# A nanobody against the strands and loop of SpoVG

Let's begin with the surface our binder covers: a set of beta strands bearing aromatic, aliphatic and polar side chains, next to a loop rich in proline and lysine. It belongs to septation protein SpoVG from Ruminococcus gnavus.

Here is the target: MNQEIRKEIIKDLELPEIVVQSMSLFPVQPKKTVSIVGIATVEVCGLTIKGVTVKQGQDGLFCNLPQYYSEKDGYRDVVRPTSKRIREAISEAVLQEYKVQKNRRWKT

And here is the starting nanobody: EVKLVESGGGLVQPGGSLRLSCAASGSSVFFVYMGWYRQTPGKQRDLVADIDFEGGTGYGDSVKGRFTISRDNTKNTVYLQMNSLKPEDTAVYYCYGISIDGVGYWGQGTQVTVSS

The predicted pose of the binder on its target:
Amino acid sequence: MNQEIRKEIIKDLELPEIVVQSMSLFPVQPKKTVSIVGIATVEVCGLTIKGVTVKQGQDGLFCNLPQYYSEKDGYRDVVRPTSKRIREAISEAVLQEYKVQKNRRWKT
Amino acid sequence: EVKLVESGGGLVQPGGSLRLSCAASGSSVFFVYMGWYRQTPGKQRDLVADIDFEGGTGYGDSVKGRFTISRDNTKNTVYLQMNSLKPEDTAVYYCYGISIDGVGYWGQGTQVTVSS
């Protein structure tokens, strides 16, 4: 138990630096149920992750990590975060950068 | 070098149909967004239809119900099926794509003319 608690604390304290290297905005089609509205390149742990998408759904914006498709296996993650906290940190960084870029287009 | 190449334009009578195709040539590039835009002389390019790599589609109001965008995963090609064509649809139609790197590419355009 103490080792499990220590490992959980260490995971929480070891959140990597997440850098959104670039963000490109898609033309928005407000009549779609779910639209890709942006795509980002993210640096994490010395690796570059391309194809991180920002989507506009009915309940707001969300972020998807890149996937690949095969007929045998269907859609599969290319990048899989090892914890929910890391996934959420990547998503938060990407969504914040999207909002900044969108606001600059409106001269805010 | 990646290029988007449109085909399928031409002259058609009102009420007729055309199918436009857009294919990537050169290096293999995965497009996460592809769309069709159209332009008449002296005006800006207007969105006609778009599709993302997950199959989500969108349409401009003036073409909704008449045009259908689709994507062929096996040929890395996007299509625009244009039905019930009107003289107002006369324009140069451009293919546009955004790569996985976030880089946008325009095609050179194909002329569509709707006239009797």
């Amino acid at each position: 138990m103490n080792q499990e608690i220590r490992k959980e604390i260490i995971k929480d304290l070891e959140l990597p630096e997440i850098v959104v290297q670039s963000m490109s905005l898609f033309p928005v089609q407000p009549k779609k149920t779910v639209s890709i509205v942006g795509i980002a390149t993210v640096e994490v742990c010395g690796l570059t992750i391309k194809g991180v998408t920002v989507k506009q759904g009915q309940d707001g914006l969300f972020c998807n990590l890149p996937q690949y498709y095969s007929e045998k296996d269907g859609y599969r993650d290319v990048v899989r975060p090892t914890s929910k906290r890391i996934r959420e940190a990547i998503s938060e960084a990407v969504l914040q950068e999207y909002k900044v870029q969108k606001n600059r287009r409106w001269k805010t | 070098e990646v290029k988007l190449v449109e085909s399928g334009g031409g002259l058609v009578q009102p009420g007729g149909s055309l199918r436009l195709s857009c294919a990537a040539s050169g290096s293999s590039v995965f497009f996460v967004y592809m769309g069709w835009y159209r332009q008449t002389p002296g005006k800006q390019r207007d969105l006609v239809a778009d599709i993302d790599f997950e199959g989500g589609t969108g349409y401009g109001d003036s073409v909704k119900g008449r045009f259908t965008i689709s994507r062929d995963n096996t040929k890395n090609t996007v299509y625009l099926q244009m039905n019930s064509l009107k003289p107002e649809d006369t324009a140069v139609y451009y293919c546009y794509g955004i790569s996985i790197d976030g880089v946008g590419y325009w095609g050179q355009g194909t002329q569509v003319t709707v006239s009797s």

Numbering runs sequentially along each chain and follows no antibody scheme. Every structure and outcome is a model prediction, so experiments might tell a different story. Each candidate adds mutations to the best sequence so far, which we call the working design.

## Candidate 1

We open with T57->L/I98->L, which ranks worse than the start. The binder's CDR2 loses a hydroxyl, and a hydrophobic side chain in CDR3 changes shape. Neither sequence docks convincingly, so we have no contacts to explain the result, and we keep the starting design.

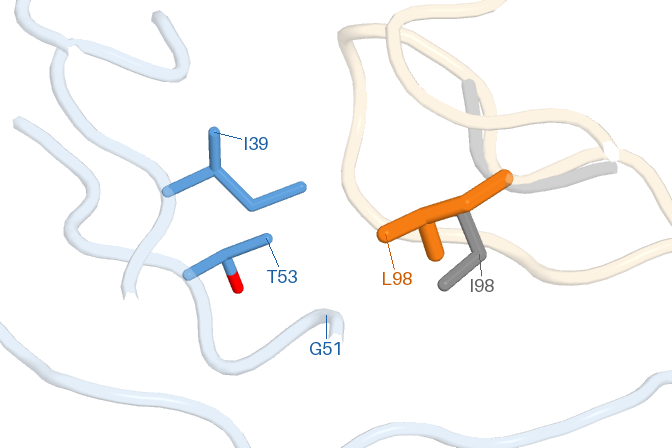
I98->L near target I39, G51 and T53, with the old binder overlaid on the new pose, the old side chain gray, the new one orange and target residues blue. Throughout, dashed lines are the polar contacts of just the one model drawn; some don't hold up in repeat predictions, and the text doesn't count them.

## Candidate 2

Next comes G55->R/G58->S/Y96->W, which ranks better. A credible pose now appears: in CDR2, R55 lies against target Y69 and S58 against target K32, while W96 in CDR3 makes no consistent contact. Replacing glycines may both add surface and steady the loop, though we can't credit any one mutation. This becomes the working design.

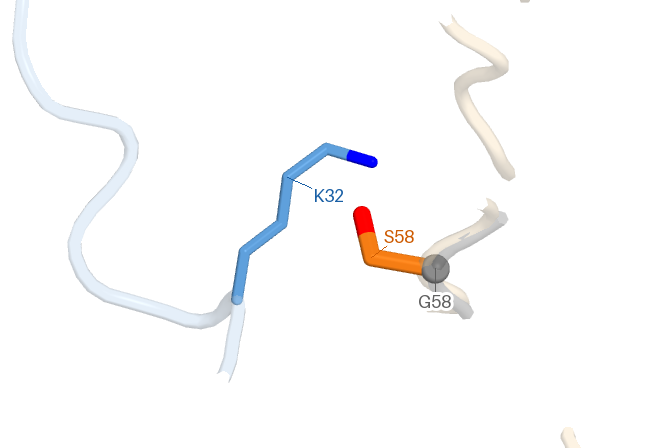
G58->S beside target K32, with the old binder overlaid on the new pose.

## Candidate 3

With D52->E/F53->Y/G56->H, predicted binding is weaker. Beforehand, binder D52 touches target I36, F53 rests on target I36, I39 and T53, and the G56 backbone hydrogen-bonds to target K32. Afterward, the pose is uncertain. All the replacements are larger, so crowding in CDR2 is plausible, and we leave them behind.

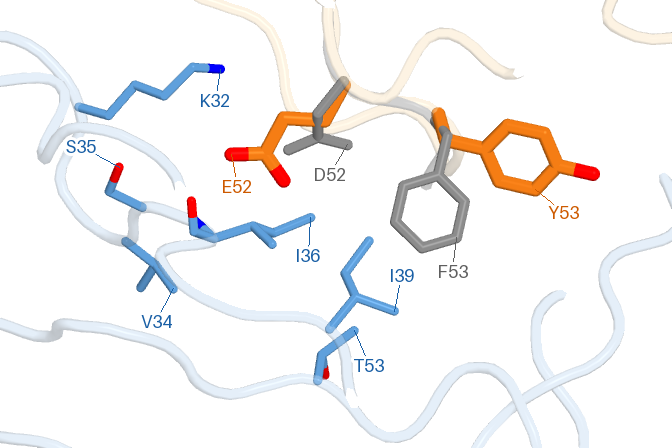
F53->Y/D52->E overlaid on the earlier pose, near target K32, I36, I39 and T53.

## Candidate 4

Y33->W/D52->K ranks far worse, and no reliable pose remains. Look at what Y33 does in the working design's CDR1: it packs against target F26, Q29 and K32, and hydrogen-bonds to S35 and the I36 backbone. Tryptophan lacks that hydroxyl, while K52 brings positive charge toward a lysine-rich loop. Either could be responsible.

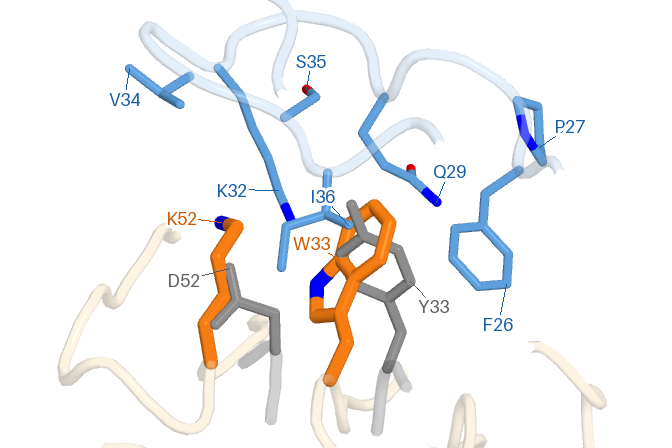
Y33->W/D52->K among target F26, Q29, K32, S35 and I36.

## Candidate 5

Now a single mutation, G56->S, and predicted binding is stronger. This CDR2 serine keeps the backbone hydrogen bond to target K32 and adds one through its side chain. Elsewhere, framework L47 comes to rest against target K31. A small hydroxyl seems well suited to the neighboring lysine, and S56 joins the working design.

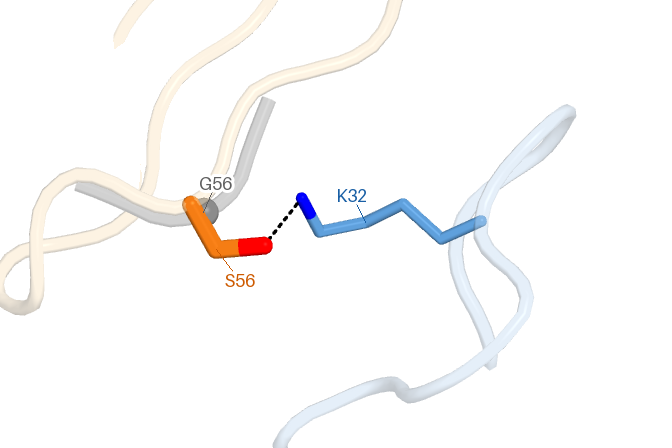
G56->S next to target K32.

## Candidate 6

S28->I/D50->N ranks far better. Binder position 28, in CDR1, has no lasting target contact before or after. In CDR2, D50 forms a salt bridge with target K32, whereas N50 packs against target Q29 and hydrogen-bonds to it. Pairing amides may suit this spot better than pairing charges, although I28 could contribute indirectly. We carry both forward.

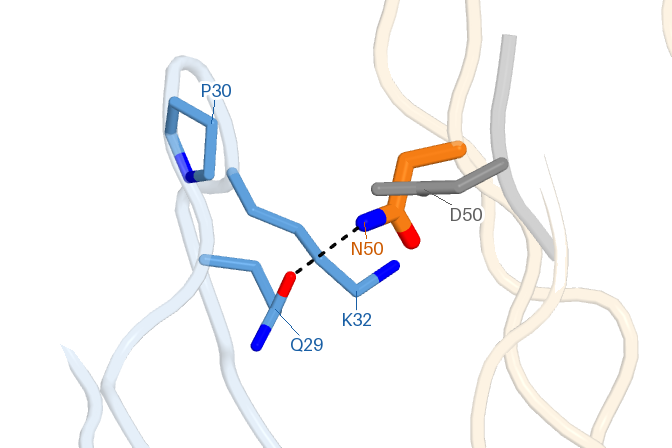
D50->N with target Q29, P30 and K32.

## Candidate 7

N50->D/S58->G restores two starting residues and ranks worse. D50 only grazes target Q29 and K32. Binder S58 hydrogen-bonds to the target's P30 backbone and leans on K31 and K32, but glycine hardly reaches those lysines. Binder Y33 also loses its packing against target I36. The hold on the loop appears looser, so N50 and S58 stay.

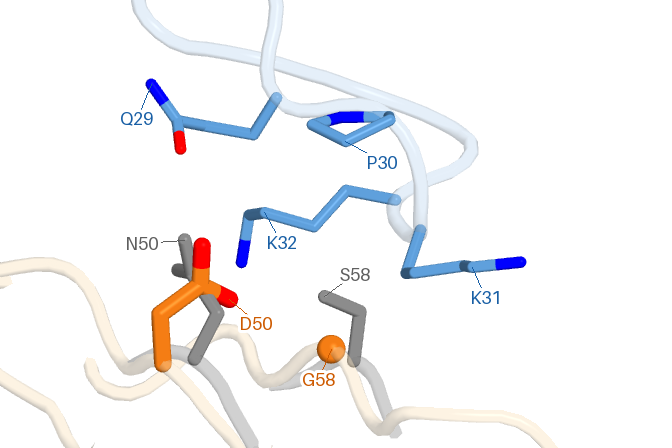
S58->G/N50->D along target Q29, P30, K31 and K32.

## Candidate 8

For Y59->K/G102->S, predicted binding is much weaker. Both sites are peripheral: CDR2 position 59 brushes target K31 either way, and CDR3 position 102 skims L25 and F26, adding S24 as serine. Elsewhere, binder N50 stops packing against target Q29, and binder I98 against P27, which suggests an indirect effect.

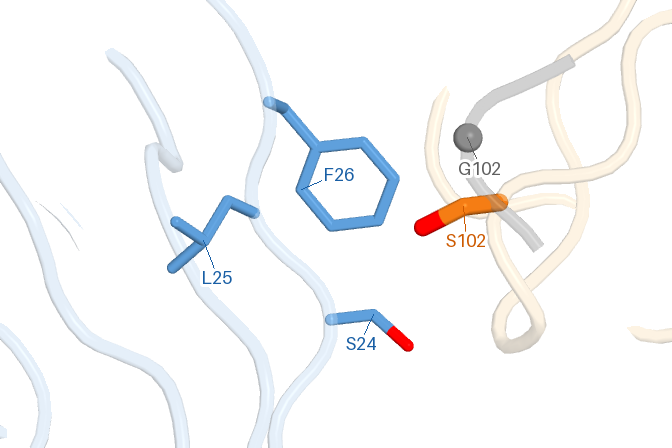
G102->S beside target S24, L25 and F26.

## Candidate 9

Staying in CDR3, I100->W/G102->K ranks far worse. In the working design, I100 makes a backbone hydrogen bond to target S24 and sets its side chain against I39, with G102 just reaching L25 and F26. The candidate has no dependable pose. Perhaps these bulky side chains keep CDR3 from lying along the target strand.

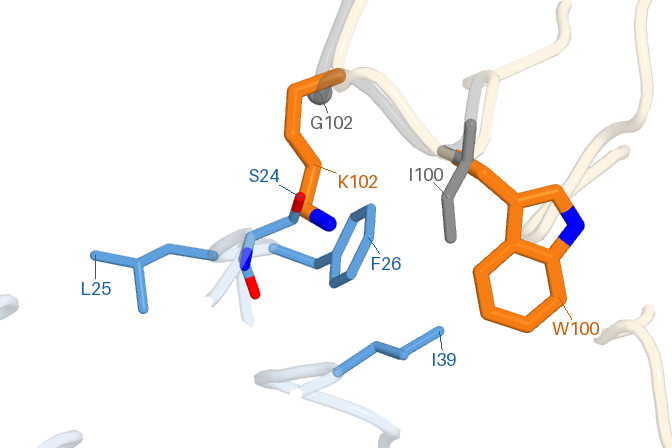
G102->K/I100->W overlaid on the earlier pose, near target S24, L25, F26 and I39.

## Candidate 10

Predicted binding also falls sharply with R55->W/S58->Y/S99->R, and the binder's placement becomes uncertain. The old residues meet target Y69, the P30 to K32 stretch and, faintly, F26, respectively. Tyrosine probably can't reproduce the short reach of binder S58 to the P30 backbone, but the other mutations may matter as much.

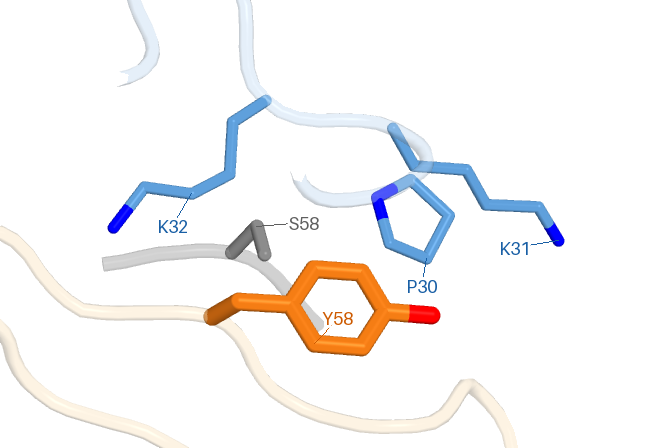
S58->Y facing target P30, K31 and K32.

## Candidate 11

V32->I/E54->Q ranks far worse. In CDR1, isoleucine covers target F26 and I39 just as valine does. In CDR2, glutamine keeps the backbone hydrogen bond to target Y75 and gains packing there, but the salt bridge to target K55 becomes a hydrogen bond. Binder L47 and I98 also lose their packing against target K31 and P27, respectively. Lost charge, added bulk or both could explain the drop.

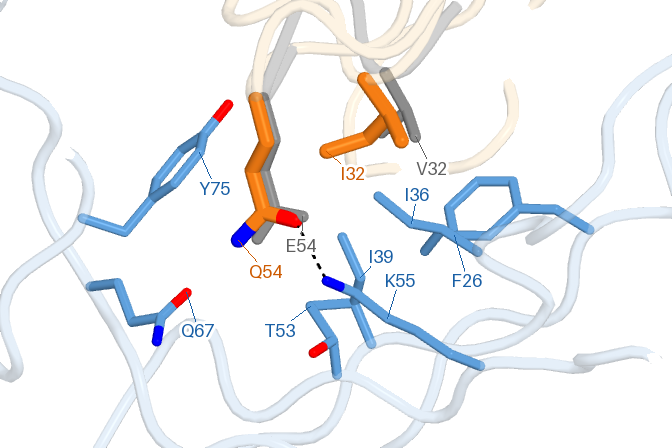
E54->Q/V32->I with target F26, I39, K55 and Y75.

## Candidate 12

With Y33->R/R55->T/G102->F, expected binding is far weaker, and we get no trustworthy pose. The binder gives up Y33, which now touches target F26, Q29, K32 and I36 and bonds to the I36 backbone. It also loses the arginine against target Y69 and gains bulk near F26. An arginine near target K32 may be repelled, though nothing isolates that effect.

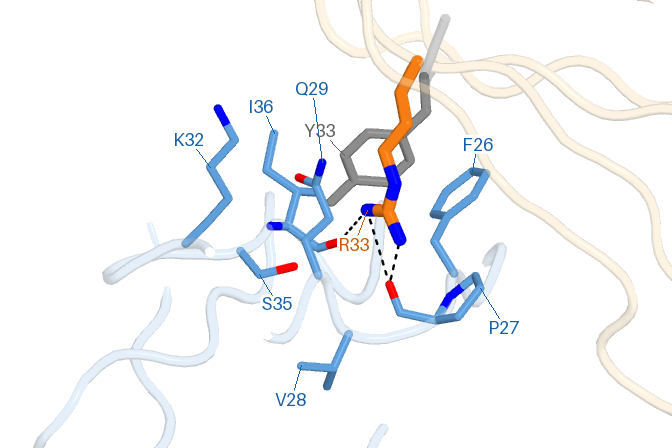
Y33->R amid target F26, Q29, K32 and I36.

## Candidate 13

V32->P, on its own, ranks far worse. The binder's valine sits against target F26 and I39, and with proline the model finds no convincing arrangement. Proline is also nonpolar, but it restricts the backbone and removes an amide hydrogen, so the likely problem is the shape of CDR1.

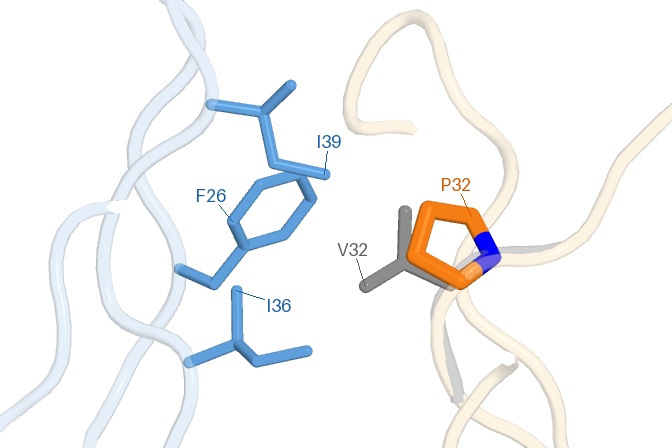
V32->P overlaid on the earlier pose, near target F26, I36 and I39.

## Candidate 14

R55->L/Y59->N/I100->F weakens predicted binding. Each new residue keeps its predecessor's partners: L55 meets target Y69, N59 brushes K31, and F100 holds on to S24 and I39. The visible loss is binder N50's packing against target Q29, so the mutated sites themselves explain little.

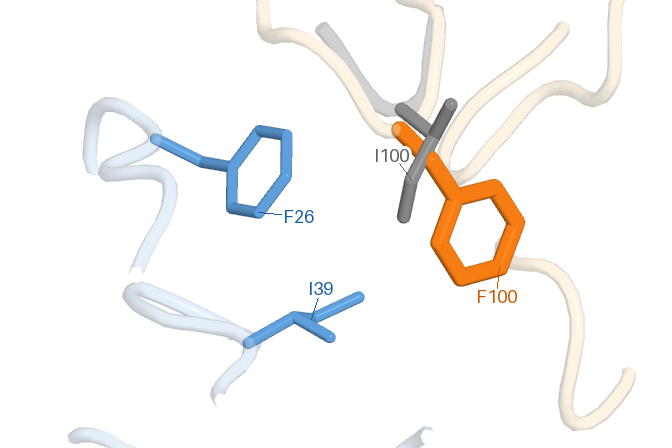
I100->F beside target F26 and I39.

## Candidate 15

S58->Y/I100->M/G102->V ranks far worse. Y58 still lies against target K31 and K32 but lacks the hydrogen bond to the P30 backbone. M100 preserves the old contacts, and V102 gains packing against target S24 and F26. Meanwhile, binder Y33 loses packing with target K32 and I36, and binder L47 with P30. New contact at the edge apparently fails to offset disruption around the loop.

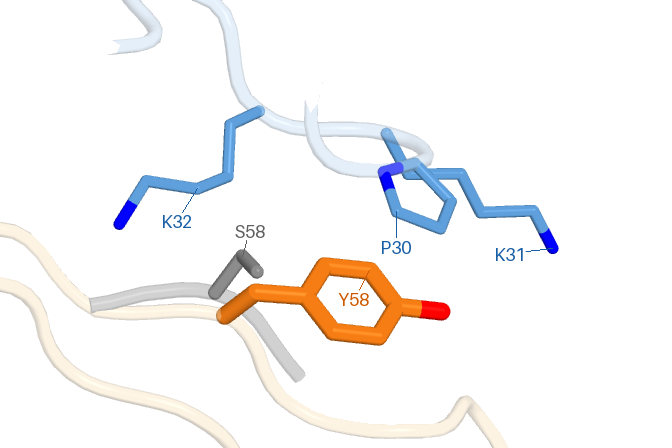
S58->Y alongside target P30, K31 and K32.

## Candidate 16

Now take Y59->H alone: predicted binding is much weaker. Tyrosine and histidine both scarcely reach target K31, so the contacts don't explain this. The tyrosine may support the nanobody's own structure, which would fit the setbacks of the candidates carrying lysine or asparagine here.

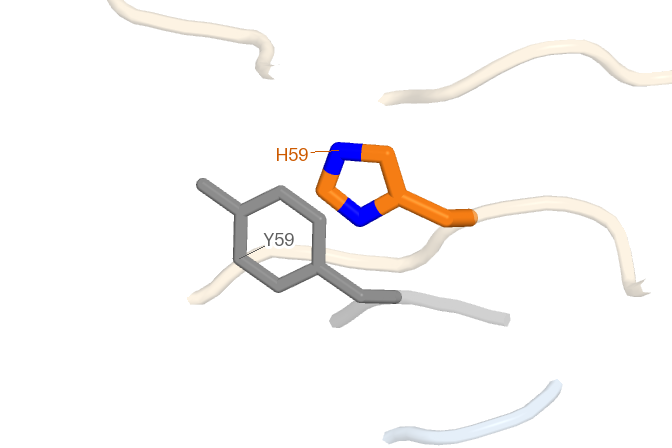
Y59->H, with no target residue close enough to be drawn.

## Candidate 17

V32->P/D52->Q/G102->L ranks far worse and leaves the pose unresolved. In the working design, D52 now forms a salt bridge with target K32 as well as touching I36, and neutral glutamine can't keep that charge pair. L102 adds bulk near target L25 and F26. But P32 is already very costly alone, so we can't judge its companions.

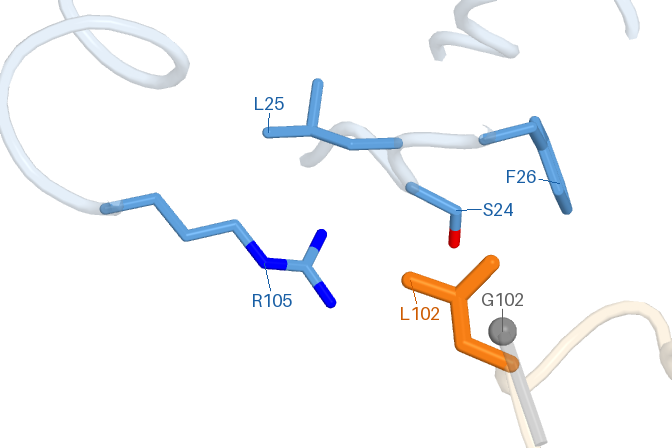
G102->L overlaid on the earlier pose, near target S24, L25, F26 and R105.

## Candidate 18

With F53->W/S99->P, modelled binding is far weaker, and there is no secure pose. Binder F53 fits against target I36, I39 and T53, while S99 only grazes F26. Tryptophan may overfill the first site, or proline may distort CDR3 between the contacting residues I98 and I100. We keep neither.

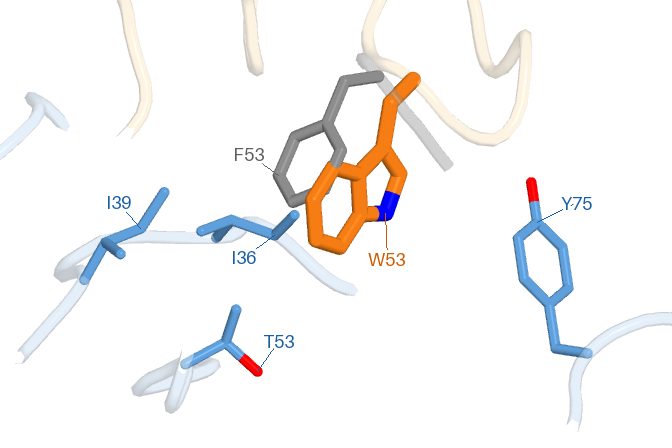
F53->W with target I36, I39, T53 and Y75.

## What this target wants from a binder

The best design overall is candidate 6, carrying S28->I/D50->N/G55->R/G56->S/G58->S/Y96->W. It ranks far better than the start, and its interface is predicted with moderate confidence.

Here is its sequence: EVKLVESGGGLVQPGGSLRLSCAASGSIVFFVYMGWYRQTPGKQRDLVANIDFERSTSYGDSVKGRFTISRDNTKNTVYLQMNSLKPEDTAVYYCWGISIDGVGYWGQGTQVTVSS

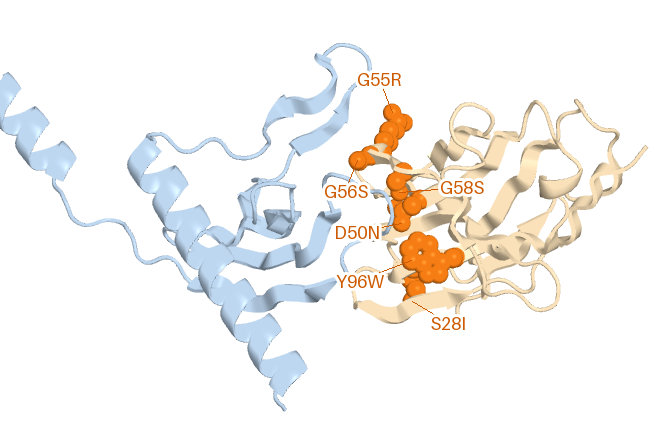
The whole final complex, with the target pale blue, the binder pale orange and side chains that differ from the start as orange spheres.

So what do the predictions favor? Over the strands, they favor hydrophobic side chains of the present sizes. Binder V32, F53, I98 and I100 cover the patch around target F26, I36 and I39, while binder Y33 spans strands and loop with its ring and hydroxyl. Binder R55 lends its long side chain to target Y69.

Along the target's loop, they favor small, neutral hydrogen bonders: binder N50 for Q29, S56 for K32 and S58 for the P30 backbone, with framework L47 packing alongside. Acidic residues meet the target's lysines, with binder D52 at K32, E54 at K55 and D61 at K31.

The predictions argue most directly against proline at binder position 32 and histidine at 59. More tentatively, since these mutations come in combinations, they disfavor replacing Y33, removing the charge at 52 or 54, and adding bulk at 53, 58, 100 or 102.